Interviewer: How does a small helical binder cover a surface that mixes exposed hydrophobic side chains with polar groups and positive charges?

Designer: That is the problem on the strands and loops of small ribosomal subunit protein uS11, where burying a polar group without a partner costs energy. Every structure and outcome here is a computed prediction, untested by experiment.

Interviewer: The target is: MAKTPTRARKRVKKQVADGMAHIHASFNNTIVTITDRQGNALSWATAGGSGFRGSRKSTPFAAQIAAERAAEAAKEYGLKNVEVFVNGPGPGRESSIRALNAAGFRVTNITDVTPIPHNGCRPPKKRRV

The starting binder, our first working design, is: SPEAEAMILARMFLNAVNVTMDQAGIEDPELIAALKRYLQSIAESGDVQGLEELMDKLQAMSPDEVYDFVVEIKANQ

Predicted structure:
């Protein structure tokens, strides 16, 4: 192909030694997004987009594969240290973090950012306030 | 709540839209904006599963498929 799209300029990746990994681990899927410290995405992958369907995409193994794919793509940036933010209770929480470690990233911190469940009919007894 | 979960997930994916469009070779700002609006509309409806399915689909698409998909999304907005 004689014509190079504008993507040729983007193939020389900036170097990002410190970044973040954002893991969304629902009961149905695991999604891993790797970013720089400003939140700009470097790579991402999902278990469902990695060839797993139905109940298989909600497994620790599928989450491992998604994390490996995101990590491999992010290595082009020279990424070394990763702070992990995990959202959701799904089965892929630990396996995705372990896969990031196995890919060679140093996981510097893990923060659970799962939204607090709202149950408005239980704690307030009559309340008014 | 599903709305709060959907908004957090959408924020995560809005950051990734630029990667998706760059990999597809798409620099048209109106197409990029159309995909972002589509993500936001799903999030505002609280549809966490719909957001997950969209991202699965986008990851499986070729660059030409991404282009056709986003053009269709924009045309329906």
């Amino acid at each position: 192909m004689a014509k190079t799209p504008t993507r040729a300029r983007k193939r020389v990746k900036k170097q990002v030694a410190d970044g973040m990994a954002h893991i969304h681990a629902s009961f149905n899927n695991t999604i891993v997004t790797i970013t720089d410290r400003q939140g700009n995405a470097l790579s991402w992958a999902t278990a469902g987009g990695s060839g797993f369907r139905g109940s298989r995409k909600s497994t620790p193994f599928a989450a491992q594969i998604a994390a490996e794919r995101a990590a491999e793509a992010a290595k082009e940036y020279g990424l070394k240290n990763v702070e992990v933010f995990v959202n959701g209770p799904g089965p892929g929480r630990e396996s995705s973090i372990r896969a990031l470690n196995a890919a060679g990233f140093r996981v510097t911190n893990i923060t659970d950012v799962t939204p607090i469940p709202h149950n408005g009919c239980r704690p307030p007894k009559k309340r008014r306030v | 709540s599903p709305e709060a979960e959907a908004m957090i997930l959408a924020r995560m994916f809005l950051n990734a839209v630029n990667v998706t469009m760059d990999q597809a070779g798409i620099e048209d700002p109106e197409l990029i904006a159309a995909l972002k609006r589509y993500l936001q509309s799903i999030a505002e409806s609280g549809d966490v599963q719909g957001l997950e399915e969209l991202m699965d689909k986008l990851q499986a698409m070729s660059p030409d498929e991404v282009y056709d998909f986003v053009v269709e999304i924009k045309a329906n907005q």

If the binder carried L58Y, would its predicted binding get stronger?

Designer: No, it is predicted to weaken. In helix 3, tyrosine rests against target Trp44, which leucine only grazes, but binder Val19 and Thr20 lose their contacts with that residue. The larger ring may crowd them out.

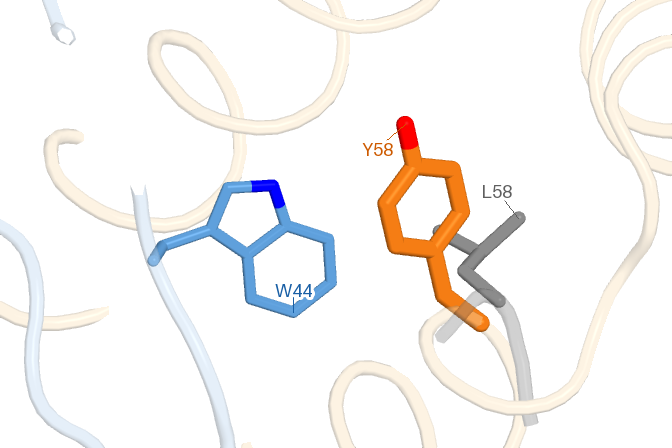
L58Y beside target Trp44, with the old side chain gray, the new one orange and the target blue. Only one of the repeated predictions is pictured each time, with dashes for its possible hydrogen bonds; the text counts only contacts that most of the models share.

Interviewer: Would it bind better or worse after L9I/V19H/E27D?

Designer: Neither, it should be similar. Binder Ile9 keeps leucine's contact with target His24, and loop position 27 stays unengaged. Binder His19 trades packing on target Trp44 for a hydrogen bond to the target's Leu42 backbone. The working design stays.

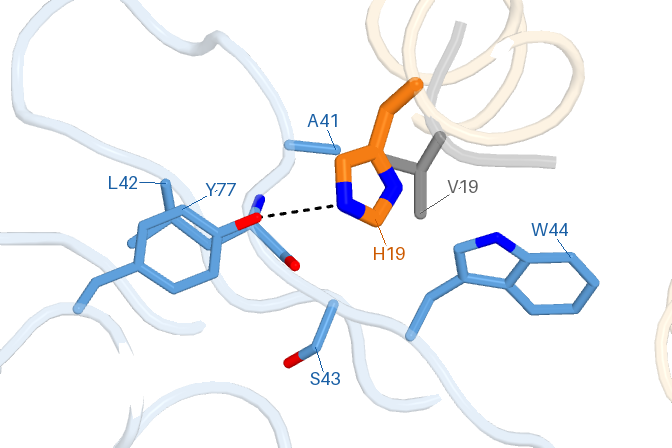
V19H near target Ala41, Leu42 and Trp44.

Interviewer: Does L9A/D56L/L58M outperform the working design?

Designer: No, it is predicted to underperform badly, with no reliable bound structure. Binder Asp56 ordinarily hydrogen-bonds to target Asn29, Thr46 and Gly49 and pairs with target Lys57. A leucine side chain can do none of that, a plausible cause, though the other edits may contribute.

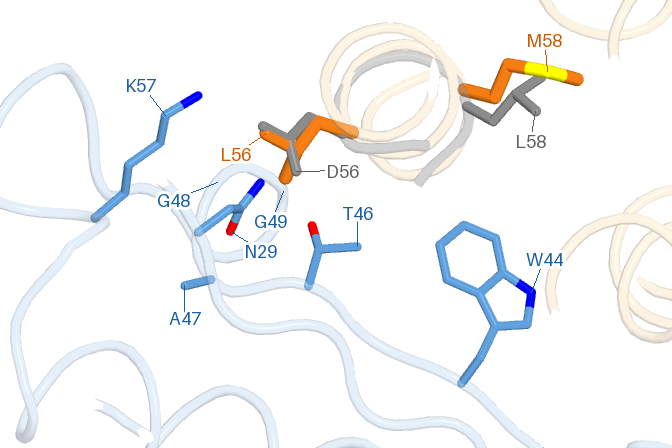
D56L/L58M laid onto the earlier pose, near target Asn29, Trp44, Thr46 and Lys57.

Interviewer: Would A24E strengthen the modelled binding?

Designer: Yes, it is predicted to, and it carries forward. In helix 1, glutamate reaches target Arg7, where alanine has no steady contact. Their opposite charges may help, although no salt bridge appears and other contacts rearrange too.

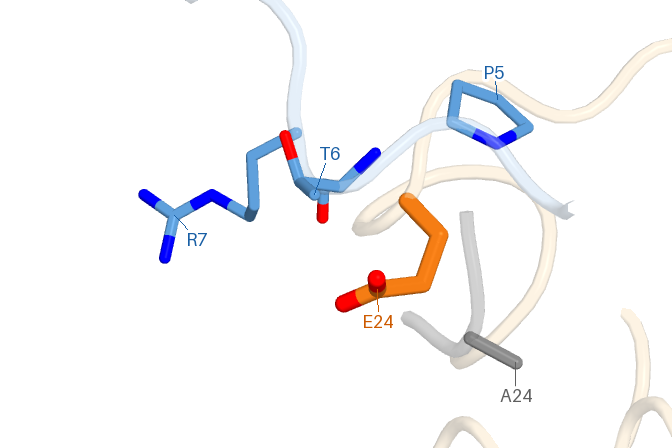
A24E near target Pro5, Thr6 and Arg7, with the old binder laid onto the new pose.

Interviewer: Better or worse after I8R/N15P/Q59D?

Designer: Worse, in the prediction. Binder Asp59 adds a salt bridge to target Arg69, and binder Pro15 still meets target Ala41. But the binder shifts, and its positions 4, 5, 8 and 12 each lose a contact. Those helix 1 losses may outweigh the bridge.

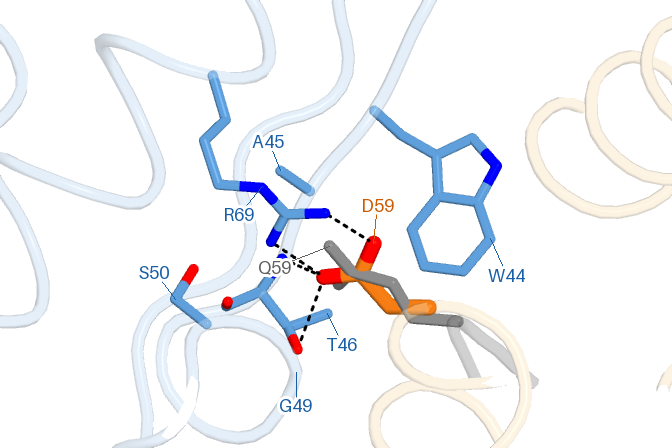
Q59D among target Trp44, Thr46 and Arg69.

Interviewer: Does Q23I/D56E/D68I beat the working design?

Designer: No, its predicted binding is far poorer, and its placement is uncertain. Binder Gln23 and Asp68 have little or no target contact to lose, so suspicion falls on position 56. Glutamate keeps the charge but may be too long for aspartate's hydrogen bonds.

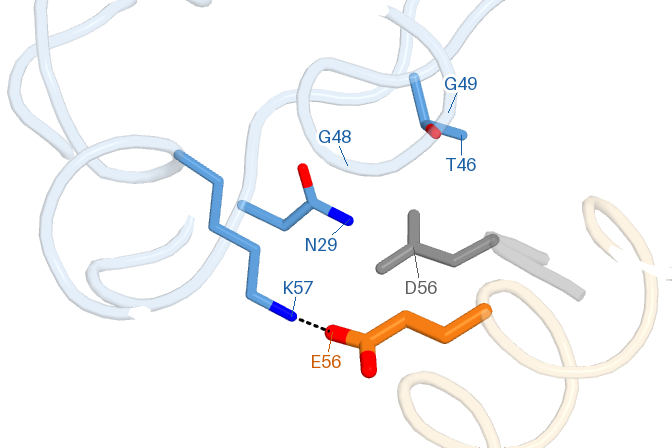
D56E near target Asn29, Thr46 and Lys57.

Interviewer: With E24A/E53D/Q59D, would binding get stronger?

Designer: Yes, much stronger by prediction, and this becomes the working design. Binder Ala24 gives up target Arg7, and binder Asp53 only brushes target Lys57. Binder Asp59 keeps glutamine's hydrogen bonds to target Thr46 and adds the bridge to target Arg69. That pairing looks favorable, but the pose also moves, so no single edit earns the credit.

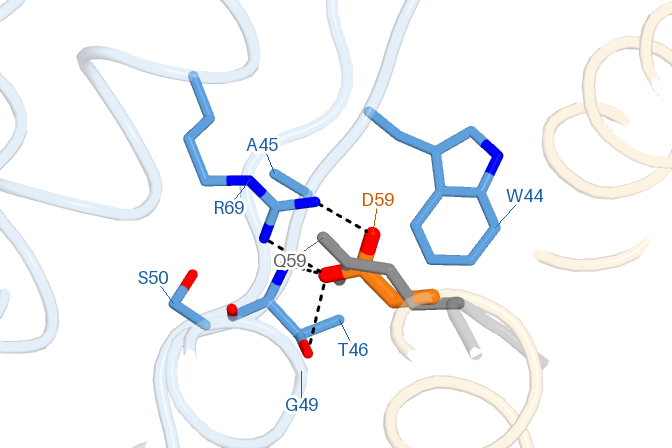
Q59D beside target Ala45, Thr46, Gly49 and Arg69.

Interviewer: Would the binder do better or worse with F13L/N15P/D59A?

Designer: Neither, it should bind similarly, so the working design stands. Binder Leu13 still covers target Ile31, binder Pro15 loses asparagine's hydrogen bonds to the target backbone, and binder Ala59 loses target Thr46 and Arg69. New contacts from binder positions 5, 12 and 52 in a shifted pose may compensate.

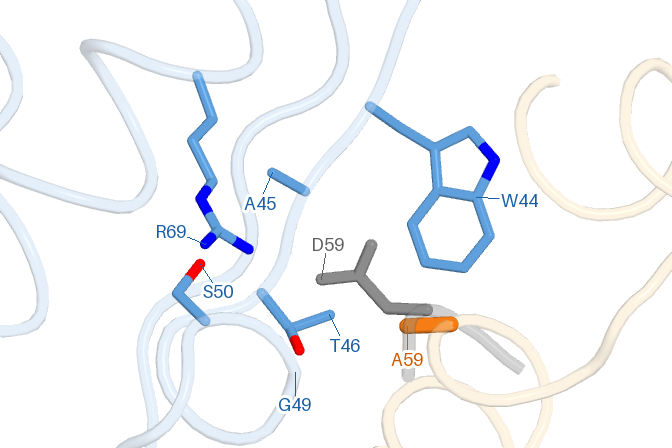
D59A near target Trp44, Thr46 and Arg69.

Interviewer: Does M55I outperform the working design?

Designer: No, it is computed to fall far behind. Both side chains sit against target Ile31 and Trp44, so the local contacts don't explain the drop. Perhaps branched isoleucine fits less well than flexible methionine; across in helix 1, binder Ala16 loses its backbone hydrogen bond to that tryptophan.

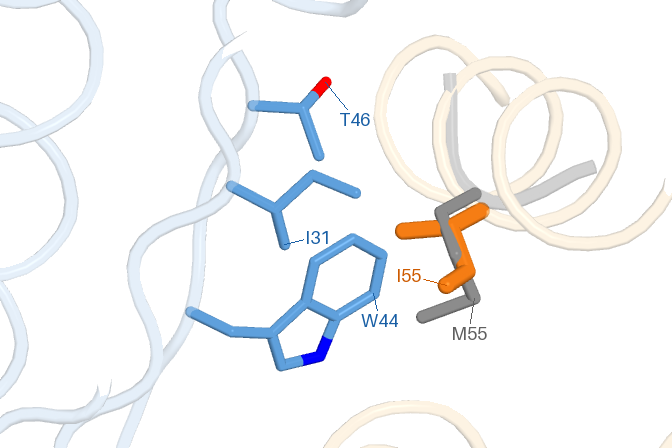
M55I beside target Ile31, Trp44 and Thr46.

Interviewer: If the binder carried I8R/N15P/V19H, would it bind more strongly?

Designer: Yes, stronger binding is expected, and all three edits carry forward. Binder Arg8 hydrogen-bonds to target Asn87 and lies against target Pro115, which isoleucine hardly reaches. Binder His19 keeps valine's packing and bonds to the target's Leu42 backbone. Together they may more than repay the hydrogen bonds lost with binder Pro15.

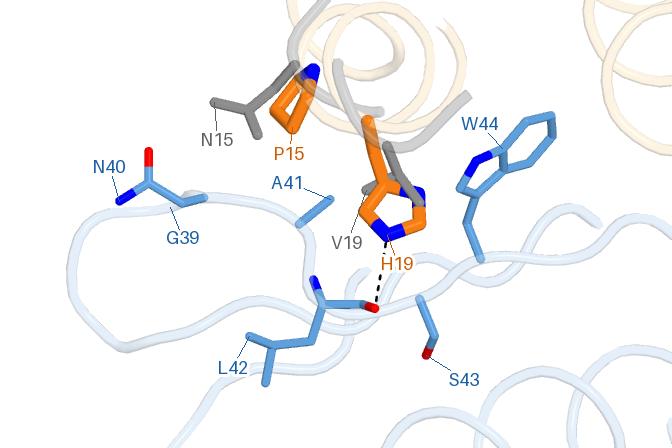
V19H/N15P near target Gly39, Ala41, Leu42 and Trp44.

Interviewer: Better or worse after Q23E?

Designer: Neither, the prediction is similar, and glutamine stays. Glutamate lets go of target Ala8, suggesting that this contact matters little.

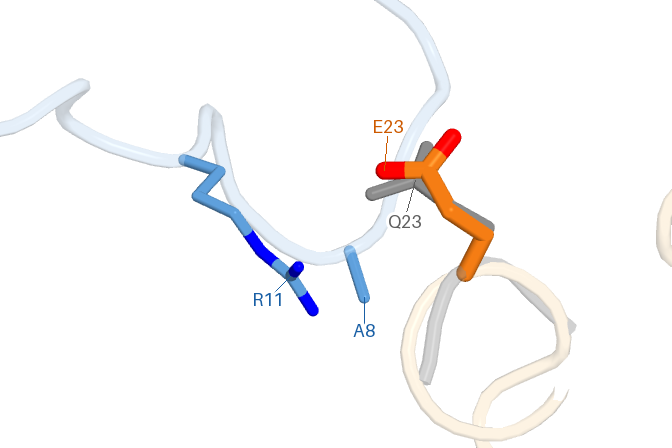
Q23E near target Ala8 and Arg11.

Interviewer: Does L9I/D59Q/N76Q outdo the working design?

Designer: No, they are predicted to perform alike, so nothing carries forward. Binder Ile9 still meets target His24, and position 76 in helix 4 remains unengaged. Binder Gln59 loses the salt bridge but holds target Thr46, so the bridge seems dispensable here.

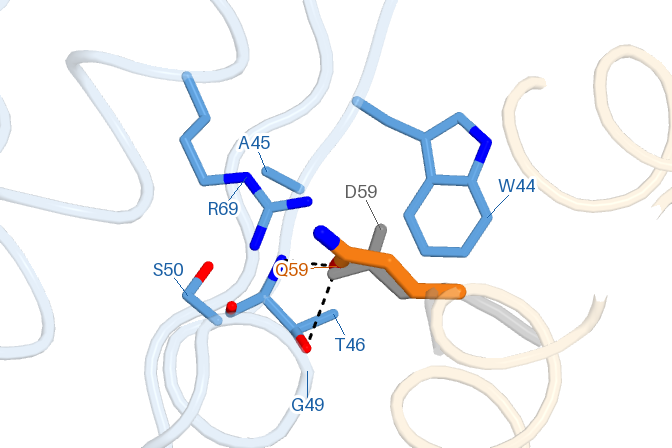
D59Q among target Trp44, Thr46 and Arg69.

Interviewer: Would E5F/A16L/E52D make binding stronger?

Designer: No, it is expected to weaken instead. Binder Phe5 finds no steady partner, while binder Leu16 adds contact with target Thr33. Shortening binder Glu52 swaps its hydrogen bonds with target His24 and Ser26 for contacts with target Asn29 and Lys57. Binder Arg8 and Leu9 also disengage, so that may be a poor exchange.

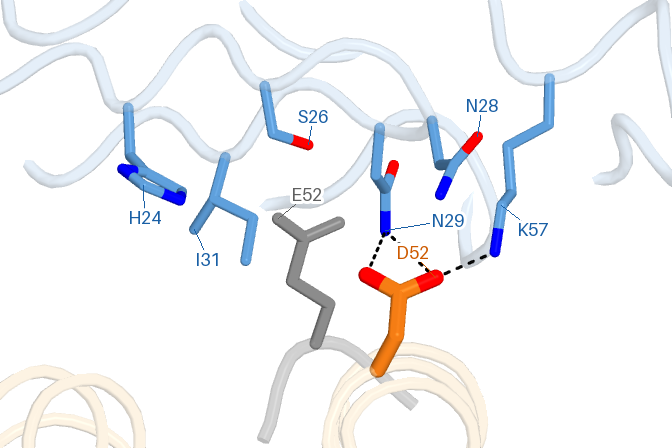
E52D near target His24, Ser26, Asn29 and Lys57.

Interviewer: Is it better or worse with Q49I/E52R/Y67R?

Designer: Far worse, as modelled, with no trustworthy pose. Isoleucine cannot make binder Gln49's hydrogen bond to target Asn28, and arginine reverses binder Glu52's charge. Another arginine replaces binder Tyr67, which skims target Lys3. Lost hydrogen bonds and repulsion from a basic target could both contribute.

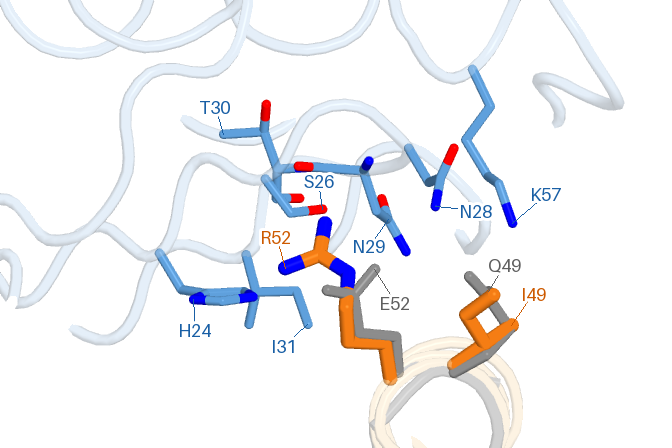
E52R/Q49I laid onto the earlier pose, near target His24, Ser26, Asn28 and Lys57.

Interviewer: Does L9F/A16R/D56N outperform the working design?

Designer: No, it is predicted to trail by a wide margin. Binder Phe9 retains target His24, and binder Arg16 bonds to target Thr33, but helix 1 loses target Asn87. Binder Asn56 keeps aspartate's hydrogen bonds without the salt bridge to target Lys57. The missing charge, the added bulk or both may be responsible.

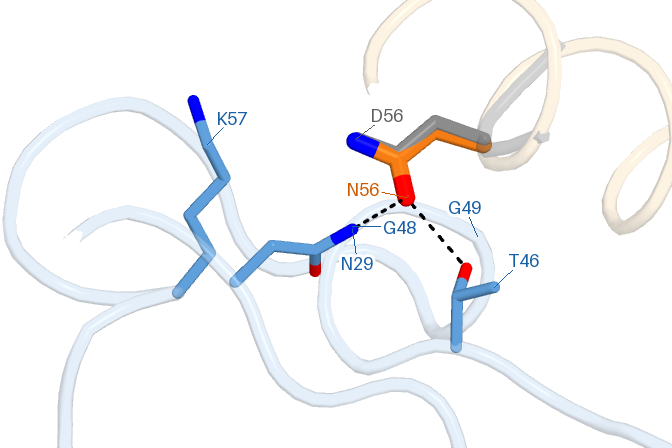
D56N beside target Asn29, Thr46 and Lys57.

Interviewer: With F13Q/E27T/E52T, would binding get stronger?

Designer: No, predicted binding weakens. Binder Gln13 keeps target Ile31 but loses target His24, and binder Thr27 makes no steady contact. Binder Thr52 touches target Asn29, apparently too short for glutamate's hydrogen bonds. Binder Arg8 also loses its bond to target Asn87.

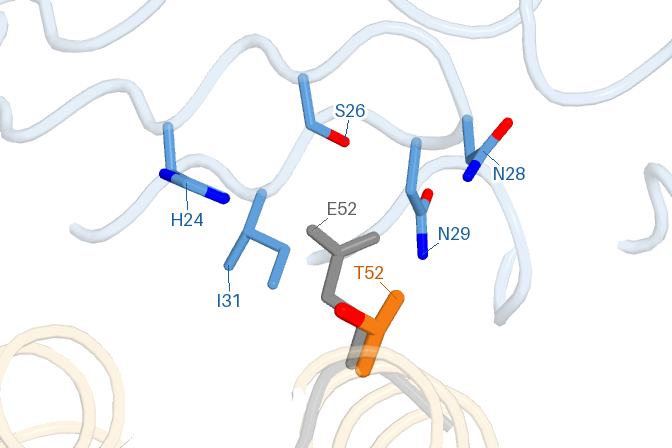
E52T near target His24, Ser26, Asn29 and Ile31.

Interviewer: Which design ranks best overall?

Designer: The one carrying I8R/N15P/V19H/E53D/Q59D, predicted to bind far better than the start, with a confidently modelled interface: SPEAEAMRLARMFLPAVNHTMDQAGIEDPELIAALKRYLQSIAESGDVQGLEDLMDKLDAMSPDEVYDFVVEIKANQ

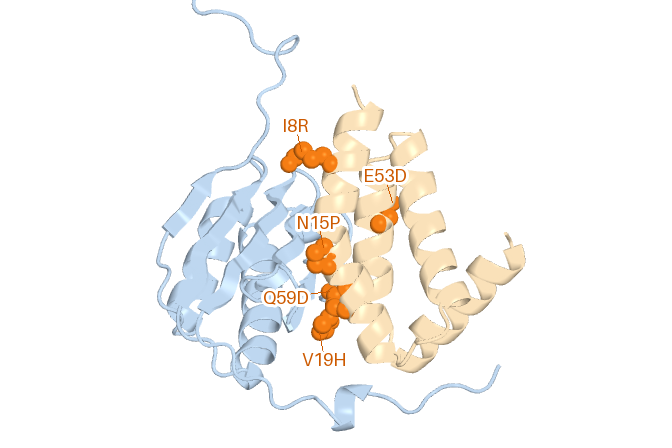
The final complex, with the target pale blue, the binder pale orange and side chains that differ from the start as orange spheres.

Interviewer: So what does this target want from a binder?

Designer: The predictions favor two helices covering target Ile31 and Trp44, with flexible methionine at binder position 55, leucine at 58, a hydrophobic residue at 13 and probably a small one at 16. Around that patch, they favor binder Glu52 reaching target His24 and Ser26, and binder Asp56 meeting target Asn29, Thr46 and Lys57. Length and charge seem to matter for these acids, though neither is edited alone.

Binder Arg8 and His19 add hydrogen bonds and are favored as a set with Pro15. Binder Asp59 suits target Thr46 and Arg69, but that position is more forgiving. The predictions argue against isoleucine at binder position 55, tyrosine at 58, and replacing the acid at 52 or 56, even with the other acidic residue.